The target is a BLUF domain-containing protein from Zobellia.

Target sequence: MYSLSYESIHNGQLREVEIEKIITKWREYNKANSITGCLMTYKHKCIQILEGPKDAIKALYNTIESDNRHHNTSIFSENPIDERAFPEFTMAYLPITLEGKDKSGFQRLKMNIAILSDFTNPVHTTAVLFWKKIKEYIDSDAASI

Starting minibinder: MSKELKALLKELLKKYREAKKIKDSEEKQKAIDDFFEFKESILKKFEDPEDEVIKEILKALKQ

Backbone model:
Amino acid sequence: MYSLSYESIHNGQLREVEIEKIITKWREYNKANSITGCLMTYKHKCIQILEGPKDAIKALYNTIESDNRHHNTSIFSENPIDERAFPEFTMAYLPITLEGKDKSGFQRLKMNIAILSDFTNPVHTTAVLFWKKIKEYIDSDAASI
Amino acid sequence: MSKELKALLKELLKKYREAKKIKDSEEKQKAIDDFFEFKESILKKFEDPEDEVIKEILKALKQ
Repeated sequence: MYSLSYESIHNGQLREVEIEKIITKWREYNKANSITGCLMTYKHKCIQILEGPKDAIKALYNTIESDNRHHNTSIFSENPIDERAFPEFTMAYLPITLEGKDKSGFQRLKMNIAILSDFTNPVHTTAVLFWKKIKEYIDSDAASI
Repeated sequence: MSKELKALLKELLKKYREAKKIKDSEEKQKAIDDFFEFKESILKKFEDPEDEVIKEILKALKQ
């Protein structure tokens, strides 16, 4: 098995209905291809981890990288893995949308990060770095508030 | 804490624990989705002050 984590900047034009359709389509695709993972979006930042067969992960990443709904896509960790960190999740999502004020939505995201990380076990380097990247982003945004 | 919030948090903790025990990946994903949906319904019911409800949710789940 293989794992890959990347970050990107999304263009920030998606409505809640569009996000729900994207998540549903990703979950269907990931189930069919034995892919598990987690997607975090907040403001303009996307951070995602993918786990599965190497060829499937590489093919999916090529599709992700060419998607014009985001830009500056950059892999920050990838490696072979022996065990999935997200075996229960065809796609966990943090969060779908931020409907409250920025402060309220940020607190909801922090709560959801804490809860979802408790459902998972970061058994490999790419999963550890995924959560570290999220924490670094969240801490930098909290400092700017 | 209101009696209503206390009762909802007990149900939320029950859903959390049930989801953690499930072994089948598809069933577990559905149970976790159900847990998050229930959690969001609590937040919608107690919109303001949301900070206190978030603190109580996190406290309840640490049990």

All structures and binding effects here were computed, not measured.

The first trial, F35→Y, scored far below the starting design, which served as the initial baseline. F35, on the binder's second helix, had packed against target I115 and F119, and the tyrosine variant could not be placed reliably. That hydrophobic patch probably had no room or hydrogen-bond partner for an added hydroxyl.

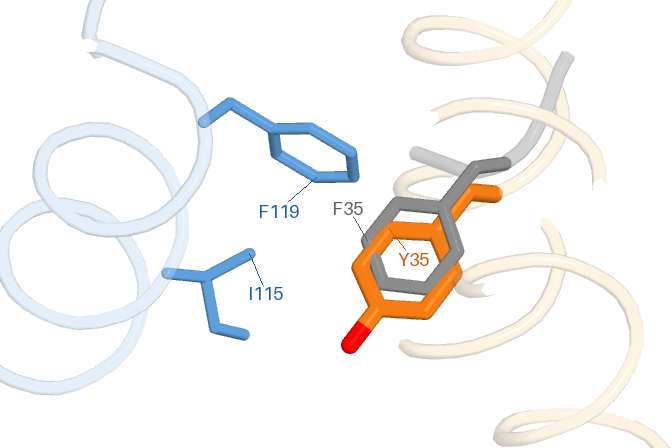
F35→Y beside target I115 and F119, with the old side chain gray, the new one orange and target residues blue. These views use one predicted model apiece and draw its polar contacts as dashes; the text counts only contacts that most of the models share.

S25→D/L61→I was predicted to be very damaging. On helix 2, S25 had hydrogen-bonded to the backbone of target P87, whereas aspartate only grazed target E88, and binder K28 lost its salt bridge to that glutamate. Position 61, on helix 3, still touched target I115. An acid beside E88 was a plausible culprit, but neither replacement was tested alone.

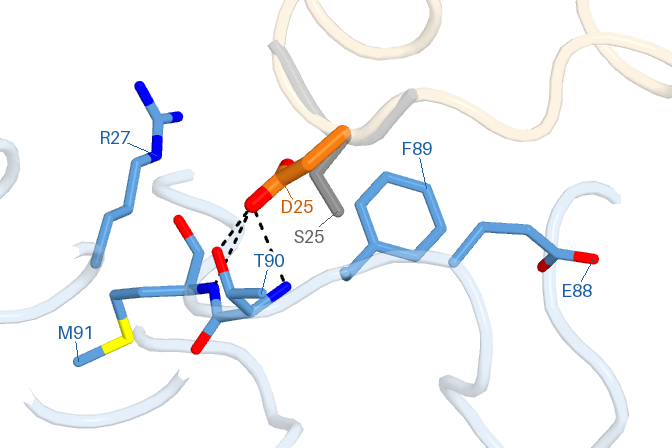
S25→D near target R27 and E88 to M91, with the old binder superimposed on the new pose.

E50→D was predicted to be tolerated, without displacing the baseline. This loop glutamate had made a hydrogen bond to target S104 and a salt bridge to target R108. The shorter aspartate kept neither, although new packing of binder F36 against target L116 and binder D51 against target Q107 may have compensated.

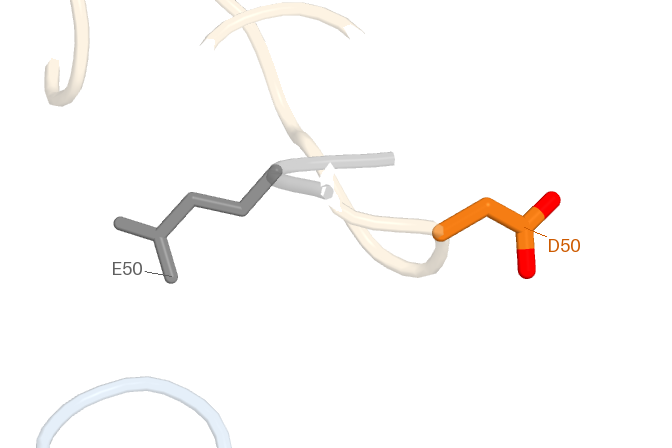
E50→D, with the old binder superimposed on the new pose and no target residue near enough to draw.

With Q29→E, the modelled interaction stayed about level, and the baseline was unchanged. The helix 2 glutamate kept the hydrogen bond to target T90 and added, on the target, a salt bridge to R27, packing against F89 and backbone hydrogen bonds to T90 and M91. Binder K28 lost its salt bridge to target E88, however. That loss, or the cost of stripping water from a carboxylate, may have offset the gains.

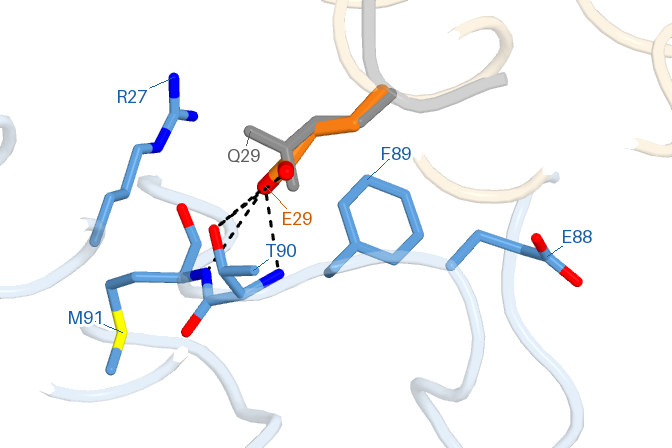
Q29→E among target R27, E88, F89, T90 and M91.

E26→L/L43→P was expected to hurt badly. Binder E26 had paired with target K31, and L43 had rested against target R108; the variant had no dependable binding mode. Proline tends to break helices and could have distorted helix 2, though its effect could not be separated from removing the salt bridge.

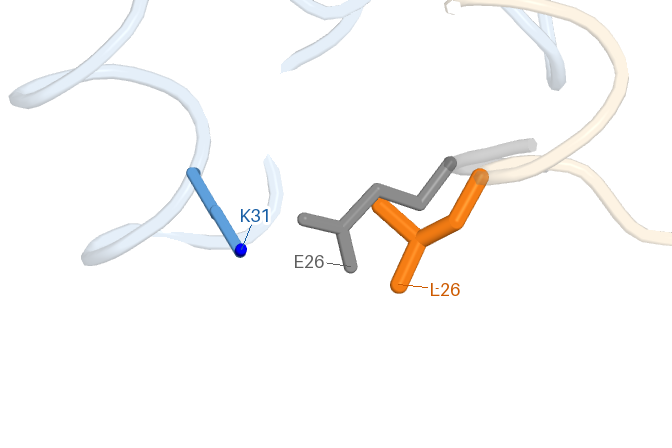
E26→L near target K31, overlaid on the earlier pose.

E50→L made the modelled interaction much weaker, leaving the binder's position uncertain. Aspartate had already given up the contacts with target S104 and R108 at no net cost, so their loss alone was a poor explanation. More likely, this loop position suited a polar or acidic side chain better than a greasy one.

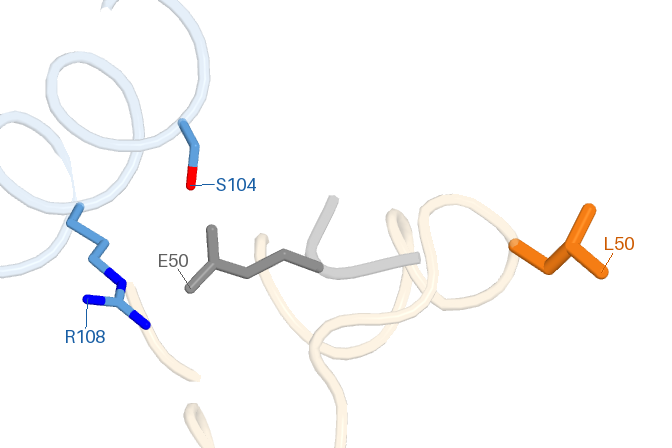
E50→L near target S104 and R108, overlaid on the earlier pose.

K39→Q/E50→D was predicted to bind more tightly and became the baseline. On helix 2, glutamine preserved lysine's packing against target M111 and hydrogen bond to target N112, while releasing target I115. D50 again made no lasting contact, and binder D51 again reached target Q107. Since E50→D alone had been neutral, the gain pointed to Q39, by itself or in combination. Removing a positive charge beside a hydrophobic surface may have helped.

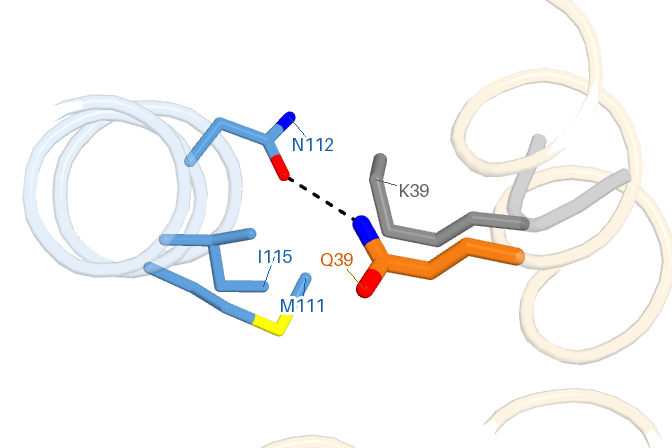
K39→Q beside target M111, N112 and I115.

D33→K/E40→D, both on helix 2, scored below the new baseline. Lysine gave up D33's salt bridge to target R27 and found no steady partner. Shortening E40 broke its salt bridge to target R108 and left an acid close to target E99. Both replacements looked electrostatically unfavorable, and either could have driven the decline.

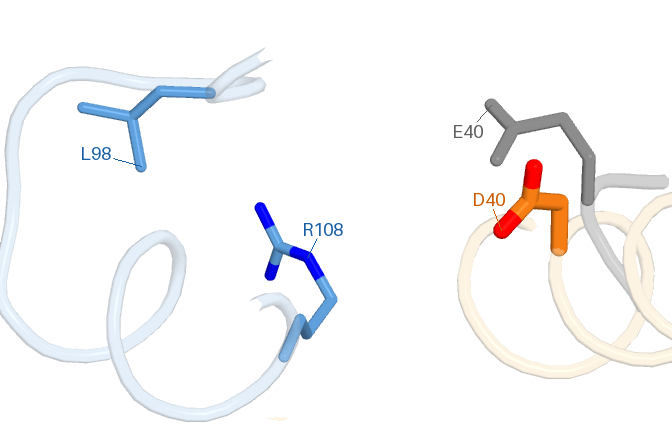
E40→D beside target L98 and R108.

The L43→W variant was predicted to bind more weakly. Tryptophan still lay against target R108, and the nearby loop traded contacts: binder D48 engaged target S104 and R108, while binder D51 left target Q107. The bulky ring may have shifted the local fit, but the contacts did not clearly explain the loss.

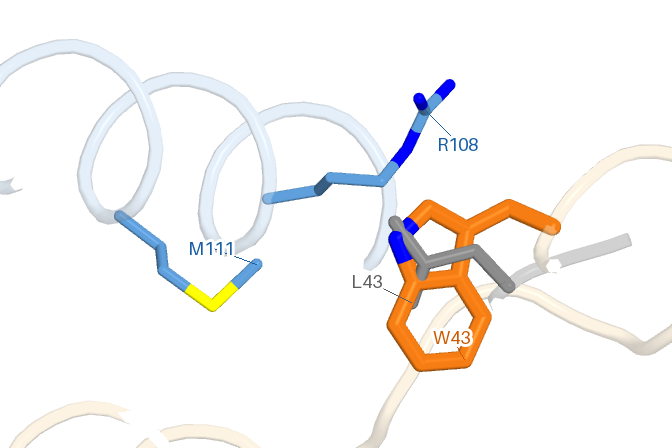
L43→W beside target R108 and M111.

Q29→L/Q39→R fell far below the baseline and yielded no convincing complex. The glutamines had hydrogen-bonded to target T90 and N112, respectively. A leucine side chain cannot make such a bond, and arginine restored a positive charge at position 39, so either could have been responsible.

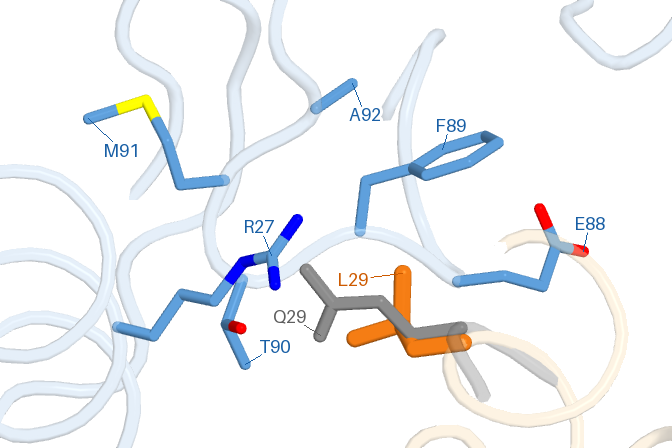
Q29→L near target R27 and E88 to A92, overlaid on the earlier pose.

For S25→K/F36→V, the prediction was severe damage, with no reliable placement. In the baseline, S25 had touched target E88, while F36 reached from helix 2 to target I96, N112 and I115. Valine was probably too short to cover that surface, and it is a poorer helix former, but the lysine's share remained unknown.

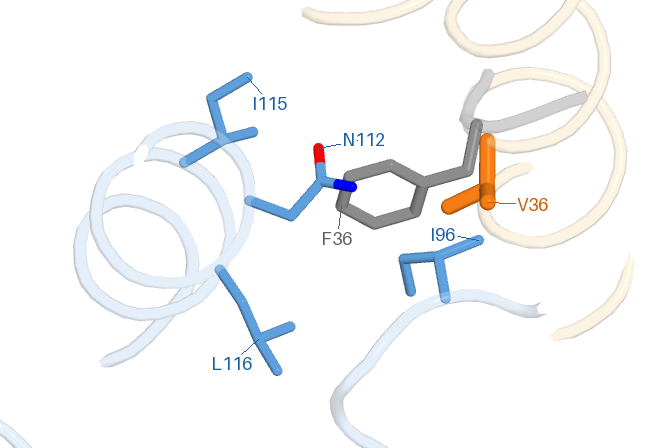
F36→V near target I96, N112, I115 and L116, overlaid on the earlier pose.

I32→M/F36→M also greatly weakened the modelled interaction, and no bound arrangement could be trusted. Binder I32 had packed against target F89 and F119, one helical turn from F36. Both positions stayed hydrophobic, which suggested that shape mattered at one or both: flexible methionine may have been a poor substitute for a branched or aromatic side chain.

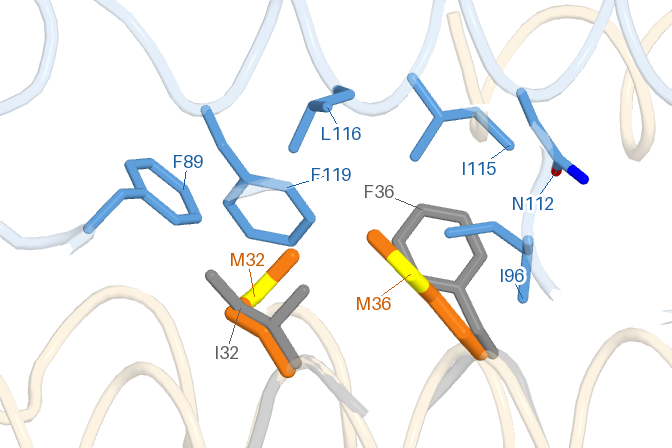
I32→M/F36→M near target F89, I96, N112, I115, L116 and F119, overlaid on the earlier pose.

Q29→K was predicted to be advantageous and joined Q39 and D50 in the baseline. Lysine exchanged the hydrogen bond to target T90 for packing against target E88 and F89, and binder K28 gained a hydrogen bond to the backbone of target F119. Its long aliphatic stem likely suited the aromatic ring, and its charge may have complemented E88, although no salt bridge appeared.

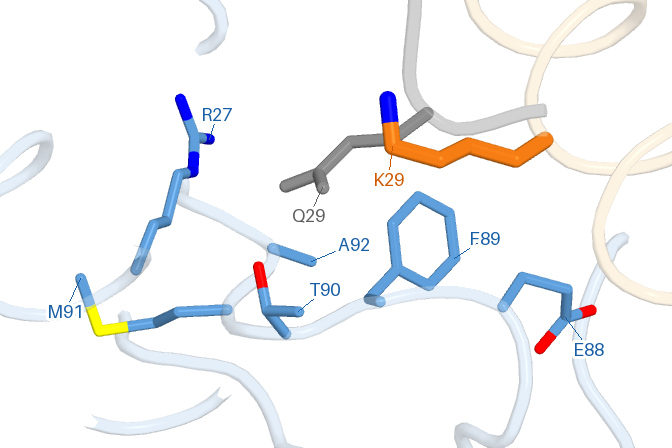
Q29→K near target R27 and E88 to A92.

K29→N/E40→L was expected to hurt considerably, and the variant's pose was uncertain. Asparagine lacked the reach and charge that lysine had brought to target E88 and F89. Binder E40 had touched target L98 and paired with target R108; leucine might have served for the packing, but not for the salt bridge. The trial did not separate these effects.

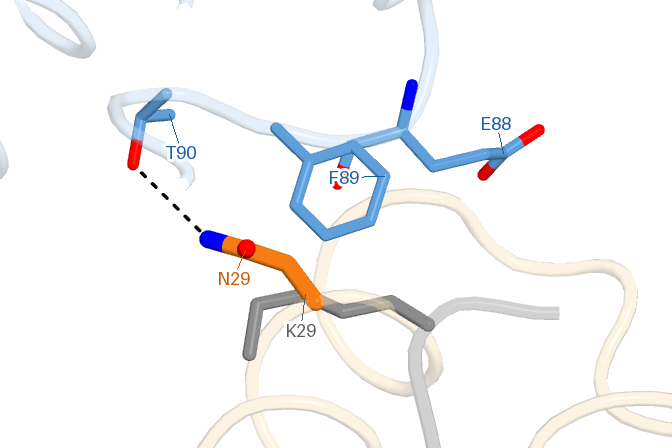
K29→N beside target E88, F89 and T90.

F35→L scored far below the baseline, again without a credible complex. Leucine kept the hydrophobic character but removed the ring that had lain against target I115 and F119. Together with the tyrosine result, this suggested a site closely matched to phenylalanine's flat, nonpolar shape.

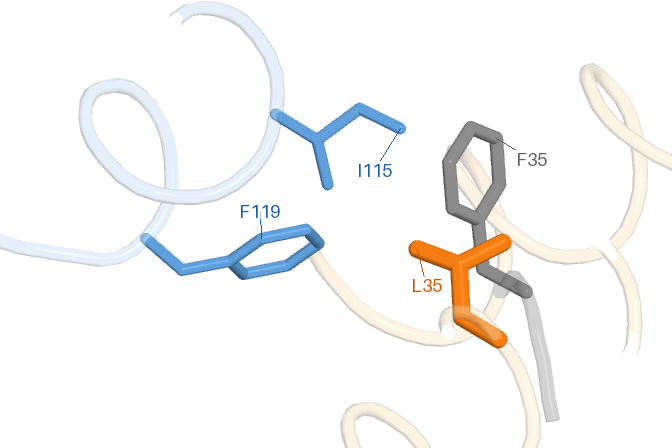
F35→L beside target I115 and F119.

After K29→E, the modelled interaction got weaker. Glutamate still packed against target E88 and F89 and hydrogen-bonded to the backbone of target T90, but binder S25, K28 and F36 lost contacts with target E88, F119 and N112, respectively. This agreed with the earlier trials, in which glutamate matched glutamine and lysine surpassed it. A positive charge near E88 was apparently worth more than a hydrogen bond to T90.

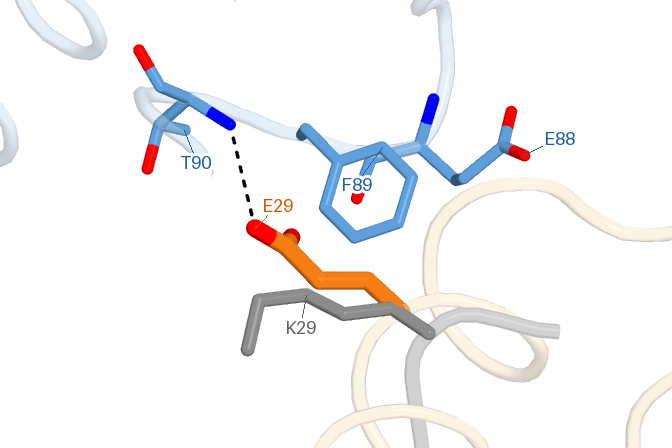
K29→E beside target E88, F89 and T90.

L58→I was predicted to be tolerated, but offered no clear gain and was not kept. Both isomers packed from helix 3 against target M111, whose flexible side chain may have accommodated either branching pattern.

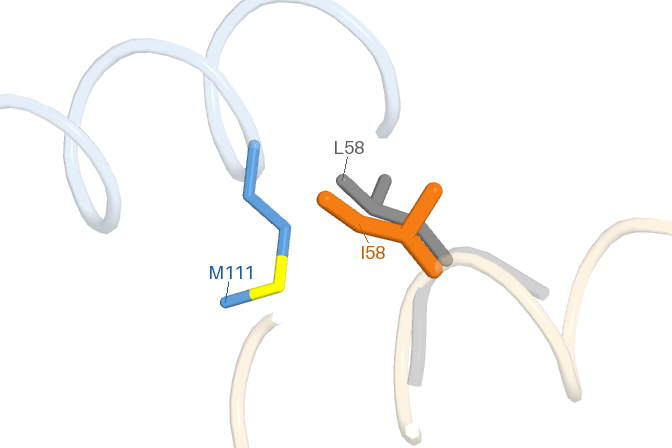
L58→I beside target M111.

The best design carried Q29→K/K39→Q/E50→D. It had a confidently modelled interface and was predicted to bind much more tightly than the starting design.

Final minibinder: MSKELKALLKELLKKYREAKKIKDSEEKKKAIDDFFEFQESILKKFEDPDDEVIKEILKALKQ

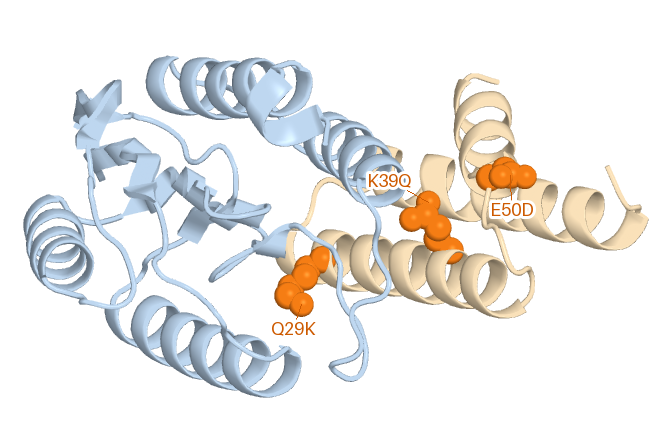
The final complex, with the target pale blue, the binder pale orange and side chains that differ from the start as orange spheres.

Overall, the predictions favored a closely fitted hydrophobic center, with binder I32, F35 and F36 covering target F89, I96, I115 and F119. The evidence was clearest for phenylalanine at 35, since 32 and 36 were changed only in paired replacements. Binder Y16, A19 and K20 met target D118 and F119, while I54, I57, L58 and L61 supplied aliphatic packing around target M111 and I115. Of these flanking positions, only 58 was tested alone, and it accepted isoleucine.

Around that center, the preferred binder residues were lysine at 29 beside target E88 and F89, neutral glutamine at 39 beside target M111 and N112, leucine at 43 against target R108, and either acid at 50. Keeping binder D33 and E40, the original partners of target R27 and R108, also looked prudent. The predictions argued against tyrosine or leucine at 35, tryptophan at 43 and leucine at 50, and, less directly, against proline in helix 2, an acid at 25 or smaller or more flexible side chains in the hydrophobic center.